Q: What surface does this binder cover on its target, a DUF306 domain-containing protein from Ascidiaceihabitans? The binder is a nanobody, numbered sequentially along its chain.

Target: MKYLAFVLAFYATACTSDDVSQYDSTADTVWTLVTLDGTPFPAKATLTFPTSGQLAGRAPCNAYRAEQTAPYPAFAAGPILSTKAACPNLPLEQRYLKALGEVTHADITKTTLILTSTNGRTLQFKPDD

Starting binder: EVQLVESGGGLVQTGDSLRLSCAASGSDISSYSVAWFRQAPGKQRELVARVFTNGILIYADFAKVRFTISRDTAKQTVYLQMSSLRPEDTAVYYCAVFTIKGAYWGQGTQVTVSS

The predicted pose of the binder on its target:
């Protein structure tokens, strides 16, 4: 009984990360990019937080994933791993993934996700329909 | 659509205080994240302070002690109280509101701090 409680406490402390996934109010929300730096983004890009400390999604050509362990409202994508398909929207994918790697803060509500950098870079998302 | 007008800038001396105001119209700013940014000549725009939609405040390191962001939702106004101003605080100061439709920026107010 004491050893079981100790193991659970150990596990609970390992899961005390307070990253943006803990504030995704509808769990498993697919966030669809609306604008990049104030301009409508002319291709499909999505972002999800499948579990604490992780992000994943579909960029215009490729699926991607990264670690994200920064405590909310901080946001810091780790190295982005993506598939390597070429498609006509690859320049837009590169702009999206570059911007995602540069943002430093998140503001998440039930209906919006906004990622920003300290120099005013912005990514605005809505829930996918 | 949100419209933002900054005011309260000017020429001051090192050590002075200023309060910047940002009047918002077109939407209720209590629903949005609001921020102050600044841009000095030849430099990138940089965050000064932000209020998140859940009420959390953040400050740039240079602002943490000397500057205070606040808002008055009855007046639809965001403030930046700046104290102990230094020549390196010289910049155009911008108010920003972040919405799903985009980021909205004011035209900026110049702050100049002489030695």
């Amino acid at each position: 009984m004491k050893y079981l409680a100790f193991v659970l406490a150990f596990y609970a402390t390992a899961c005390t990360s307070d990253d943006v996934s803990q504030y995704d109010s509808t769990a498993d929300t697919v966030w669809t990019l609306v604008t990049l730096d104030g301009t409508p983004f002319p291709a499909k890009a999505t972002l999800t937080f499948p579990t604490s400390g992780q992000l994943a999604g579909r960029a215009p050509c490729n699926a991607y994933r990264a670690e994200q362990t920064a405590p909310y409202p901080a946001f810091a994508a780790g190295p982005i791993l993506s598939t390597k398909a070429a498609c006509p929207n690859l320049p837009l994918e590169q702009r999206y993934l570059k911007a995602l790697g540069e943002v430093t803060h998140a503001d998440i509500t039930k209906t919006t996700l906004i990622l920003t950098s300290t120099n005013g870079r912005t990514l605005q998302f809505k829930p996918d329909d | 659509e949100v419209q933002l007008v900054e005011s309260g800038g000017g020429l001051v001396q090192t050590g002075d205080s200023l309060r910047l105001s940002c009047a918002a119209s077109g939407s209720d700013i209590s629903s949005y994240s609001v921020a102050w940014f600044r841009q000095a000549p030849g430099k990138q725009r940089e965050l000064v302070a932000r209020v998140f939609t859940n009420g959390i405040l953040i400050y740039a390191d240079f602002a943490k002690v000397r500057f205070t962001i606040s808002r008055d939702t009855a007046k639809q106004t965001v403030y930046l109280q700046m104290s102990s101003l230094r020549p390196e605080d010289t910049a155009v100061y911008y108010c920003a509101v972040f919405t799903i439709k985009g980021a909205y920026w004011g035209q900026g107010t110049q702050v100049t701090v002489s030695s």

A: It covers a group of strands and adjoining loops. The binder's CDR2 lies over target Pro73, His105 and Asp107, its CDR3 reaches Val34, Ile114 and Gln124, and its framework meets the loop around Thr118. All structures and outcomes here come from computer prediction, and real binding may differ.

Q: My budget only covers variants that improve binding. Does S33Y with T53D qualify?

A: It doesn't; predicted binding goes down. Binder Ser33 in CDR1 and Thr53 in CDR2 both hydrogen-bond to target Asp107, and this candidate has no reliable placement. Tyrosine may crowd that acid, and aspartate may repel it.

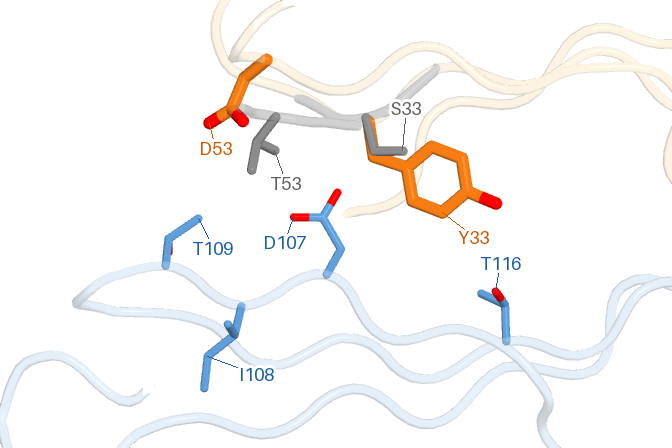
T53D and S33Y on the earlier pose near target Asp107 and Thr109, with old side chains gray, new ones orange and target residues blue. Here and below, any dashes link polar atoms that lie close in one sampled model; the discussion ignores those that don't recur across predictions.

Q: Is I58V with T99S worth synthesizing for tighter binding?

A: Probably not; predicted binding looks unchanged. In the binder's CDR2, Val58 rests against target His105 as isoleucine does. In its CDR3, residue 99 only grazes target Ile114 and Gln124 either way. The two lost methyl groups seem to contribute little, and the starting design stays.

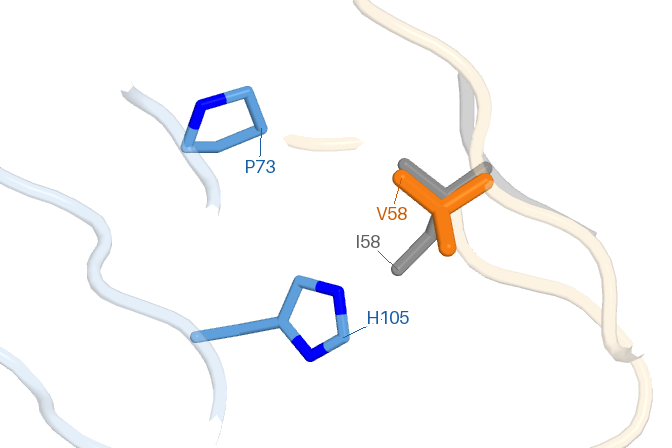
I58V beside target Pro73 and His105.

Q: Would S33I with I58P hold the target more firmly?

A: No, much less firmly in the prediction, with no clear binding arrangement. Isoleucine cannot supply binder Ser33's hydrogen bond to target Asp107, and proline may distort the binder strand that meets target His105.

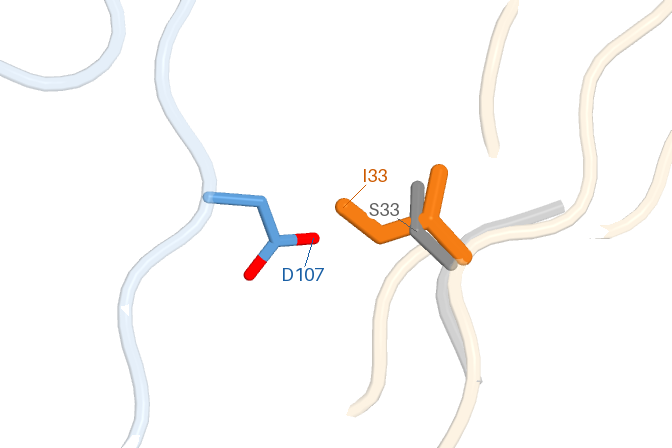
S33I on the earlier pose, beside target Asp107.

Q: If we make F52G and I100R, do we lose affinity?

A: Yes, predicted affinity falls sharply, and the pose becomes uncertain. Binder Phe52 covers target Pro73 and His105 through Asp107, while binder Ile100 in CDR3 lies against target Val34, Thr112 and Gln124 through Lys126. Glycine removes the ring, and arginine brings positive charge near that lysine, so both patches may suffer.

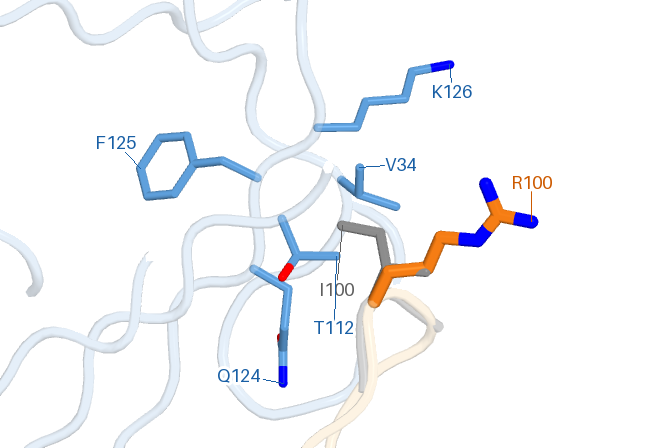
I100R on the earlier pose, among target Val34, Thr112 and Lys126.

Q: Does T53N with I58Y make the association less stable?

A: Yes, it is predicted to be far less stable, with no dependable pose. Asparagine may not reproduce binder Thr53's fit against target Asp107 and Thr109, and tyrosine may be too bulky beside target His105.

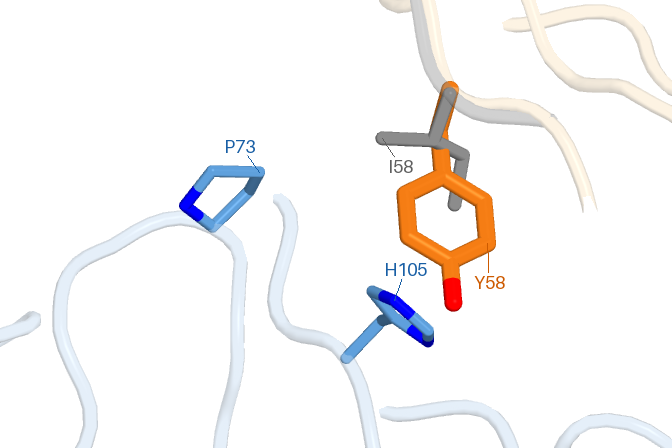
I58Y on the earlier pose, near target Pro73 and His105.

Q: What happens to affinity with F52G and N54K?

A: Predicted affinity falls. Binder Asn54 in CDR2 only brushes target Tyr72, whereas Phe52 makes broad contact, so losing the ring is the likelier cause. The placement is too uncertain to show what the lysine does.

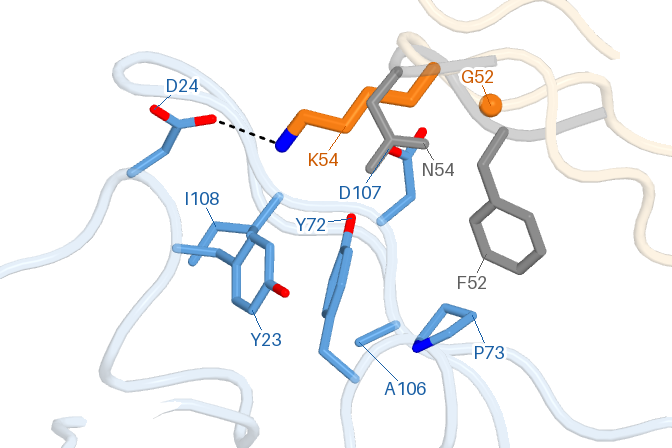
F52G and N54K near target Asp24, Tyr72, Pro73 and Asp107.

Q: Does K101N with A103S earn a place in my budget?

A: It does; predicted binding goes up. In CDR3, binder Ala103 scarcely meets target Thr122 and Gln124, but serine's hydroxyl hydrogen-bonds to both. The backbones of binder Thr99 and Gly102 also gain bonds to target Gln124. Binder residue 101 only skims target Thr35 before and after, so serine looks the likelier contributor, though the edits come together. Both carry forward in the best design so far.

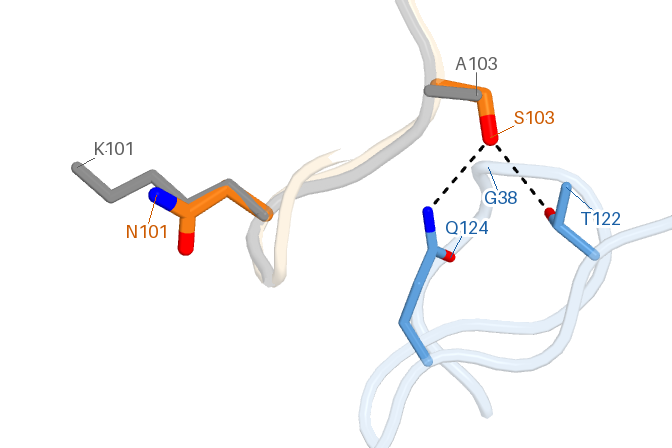
A103S and K101N near target Gly38, Thr122 and Gln124.

Q: Is adding S31E and T99S worth a synthesis?

A: No, this candidate is predicted to bind worse. Binder residue 31 in CDR1 has no lasting target contact in either form, and Ser99 keeps the backbone bond to target Gln124. The contacts don't explain the loss.

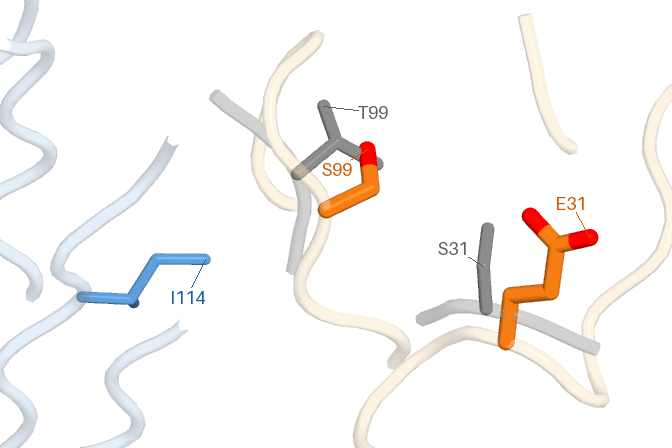
T99S and S31E, with target Ile114.

Q: Would N54F with I100V give a firmer hold?

A: No, the predicted hold is far weaker, and the pose is unresolved. Phenylalanine adds a large ring where binder Asn54 just reaches target Tyr72, and valine shortens binder Ile100 against target Val34 and its neighbors. Either could spoil the fit.

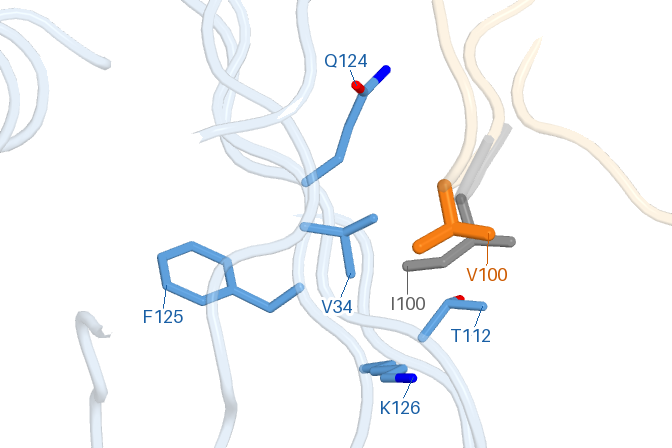
I100V among target Val34, Thr112, Gln124 and Lys126.

Q: Do we lose affinity with I56L and G102Y?

A: Yes, predicted affinity drops steeply, leaving no trustworthy placement. Binder Ile56 in CDR2 sits against target Tyr72 and Pro73, and leucine branches differently. Binder Gly102 bonds through its backbone to target Gln124, possibly in a conformation that tyrosine adopts poorly.

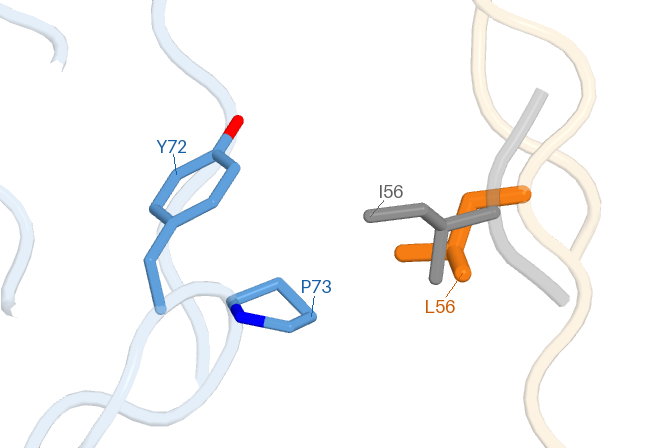
I56L on the earlier pose, beside target Tyr72 and Pro73.

Q: Does T53I with N54K destabilize the association?

A: No, it is predicted to become far more stable. Binder Ile53 gives up threonine's side-chain hydrogen bond to target Asp107 but keeps the backbone one, and nestles against target Asp107, Thr109 and Thr112. Binder Lys54 forms a salt bridge with target Asp24 and leans on Thr109, where asparagine contributes little. Binder Ser33 regains its bond to target Asp107, while binder Ile56 leaves target Pro73.

Nonpolar contact and charge pairing plausibly both help. N54K also appears in a weaker candidate alongside F52G, so it is not sufficient in every setting. Both edits join the best design so far.

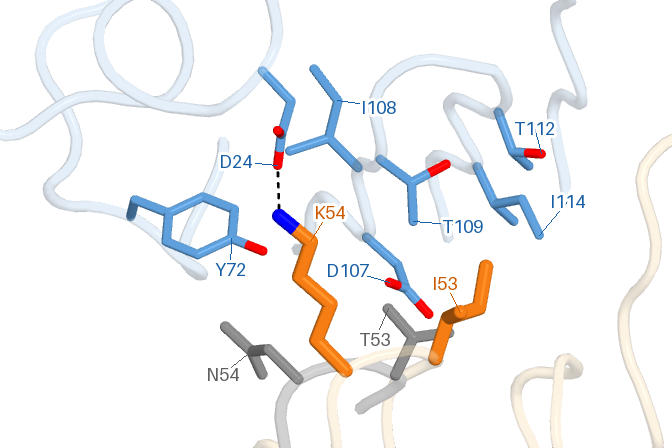
T53I and N54K near target Asp24, Asp107, Thr109 and Thr112.

Q: How does affinity respond to F52L with F98P?

A: Predicted affinity rises. Binder Leu52 retains target Pro73 and Asp107 but gives up His105 and Ala106. In CDR3, binder Pro98 retains target Ile114 and Thr122 but gives up Thr116. Binder Ile58 now reaches target Pro73, yet Arg50 loses its salt bridge to target Asp107 and hydrogen bond to Thr116, and binder Ile100 leaves target Phe125.

These mostly lost contacts don't explain the gain; proline may stiffen CDR3 in a useful shape. Both edits carry forward.

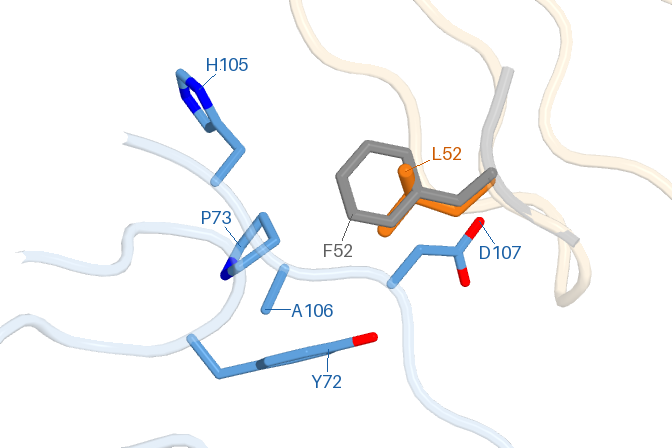
F52L beside target Pro73, His105, Ala106 and Asp107.

Q: Does T99L with I100L qualify for the budget?

A: It doesn't; predicted binding goes far down, with no convincing pose. In the best design so far, binder Thr99 lightly touches target Thr35 and Gln124, and Ile100 rests on target Val34. Both branch right next to the backbone, unlike leucine, so the loop's shape may change.

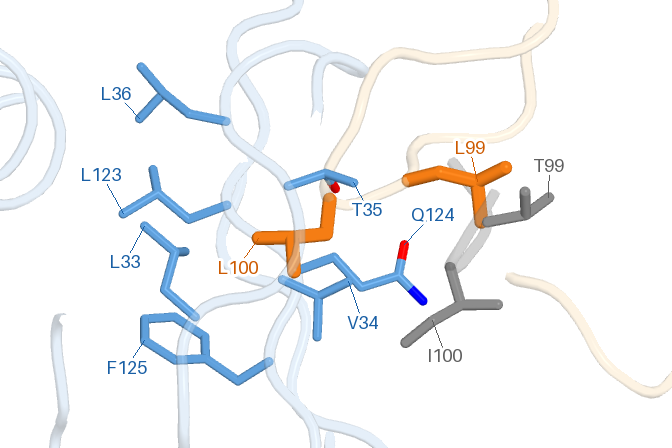
I100L and T99L on the earlier pose, near target Val34, Thr35 and Gln124.

Q: Is L52I with P98Q worth making?

A: No, it is expected to bind much worse, and its placement is unclear. Isoleucine reshapes the binder's contact with target Pro73 and Asp107. Glutamine puts a flexible polar chain where binder Pro98 meets target Ile114 and Thr122, a spot that seems to prefer nonpolar rings.

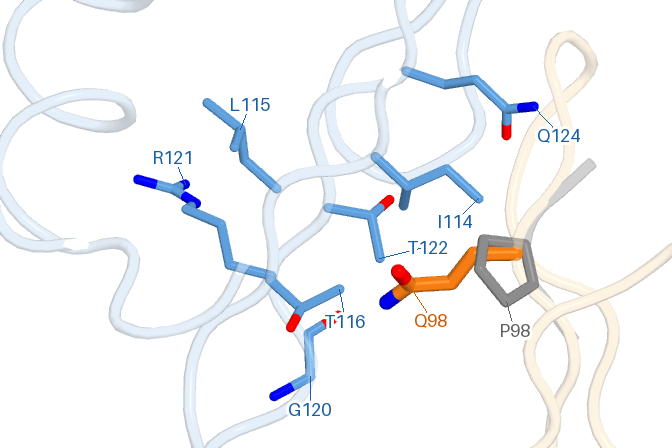
P98Q on the earlier pose, near target Ile114, Thr116 and Thr122.

Q: Would the binder grip more firmly with S33I and L52K?

A: No, far less firmly by prediction, and no pose is well supported. Binder Ser33's bond to target Asp107 is again removed. Lysine at 52 could in principle pair with that acid, but it may sit poorly against nonpolar target Pro73.

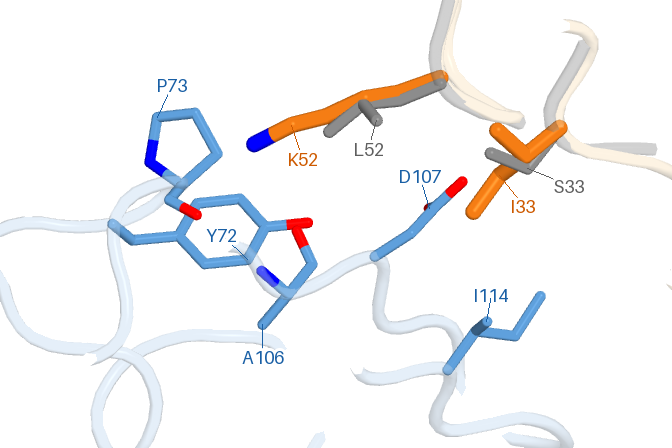
L52K and S33I on the earlier pose, near target Pro73 and Asp107.

Q: Do T99D and I100H cost us affinity?

A: Yes, predicted affinity falls heavily, and the arrangement is uncertain. Aspartate adds charge where binder Thr99 grazes target Thr35 and Gln124. Histidine replaces binder Ile100 with a polar ring, probably a poorer partner for target Val34.

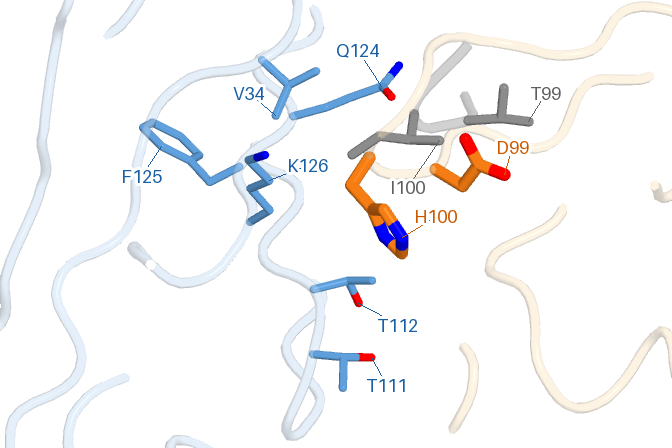
I100H and T99D near target Val34, Gln124 and Lys126.

Q: Is the association less stable with L52F and I56V?

A: Yes, much less stable in the prediction, and the binder shifts. Its restored Phe52 adds contact with target Ala106, Val56 moves from target Tyr72 to Pro73, and binder Pro98 gains target Gln124. However, binder Ile53 no longer presses on target Asp107. In the binder's framework, Leu47 loses its backbone bond to target Thr118, and Phe37 leaves target Asn119. Phenylalanine serves earlier designs, so the trouble may lie with valine or the changed surroundings.

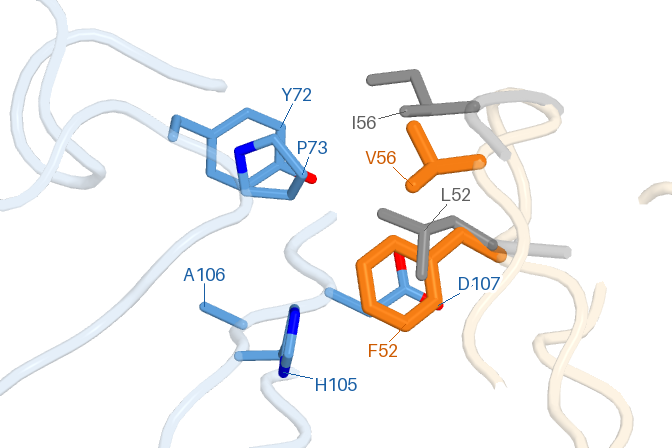
L52F and I56V near target Tyr72, Pro73, Ala106 and Asp107.

Q: What do I53V and I58L do to affinity?

A: Predicted affinity falls greatly, with no settled pose. Valine shortens binder Ile53 against target Asp107 and Thr109, and leucine reshapes binder Ile58 against target Pro73 and His105. Both contacts may depend on close fit, though either edit could be responsible.

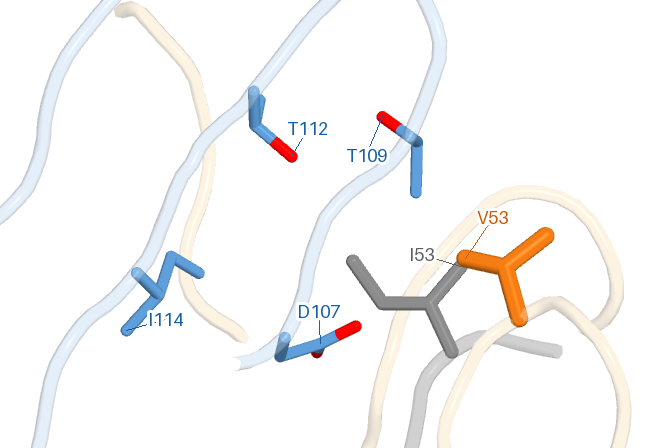
I53V near target Asp107, Thr109, Thr112 and Ile114.

Q: Which design is best overall?

A: The one carrying F52L, T53I, N54K, F98P, K101N and A103S. It is predicted to bind far better than the start, with a confidently modelled interface.

Final binder: EVQLVESGGGLVQTGDSLRLSCAASGSDISSYSVAWFRQAPGKQRELVARVLIKGILIYADFAKVRFTISRDTAKQTVYLQMSSLRPEDTAVYYCAVPTINGSYWGQGTQVTVSS

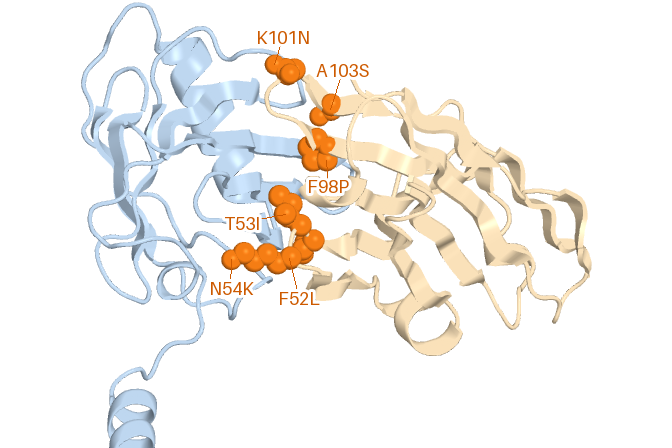
The final complex, with the target pale blue, the binder pale orange and side chains that differ from the start as orange spheres.

Q: What does this target want from a binder?

A: Around target Asp107, the predictions favor a small hydrogen-bonding serine at binder position 33 and an isoleucine at 53 that bonds through its backbone, with Lys54 reaching target Asp24. Over target Tyr72, Pro73 and His105, they favor nonpolar binder side chains: Leu52, Ile56 and Ile58.

In the binder's CDR3, they favor Pro98 against target Ile114, Ile100 against target Val34, and Ser103 bonding to target Thr122. Binder framework residues Phe37, Arg45 and Leu47 hold the target loop from Thr118 to Gly120.

They disfavor candidates with bulk at binder position 33 or 102, glycine or lysine at 52, aspartate or asparagine at 53, or any tested replacement for Ile100. Even swaps among leucine, isoleucine and valine often accompany large predicted losses, so shape appears to matter as much as hydrophobicity. Because the edits come in pairs, each single-position preference remains an inference.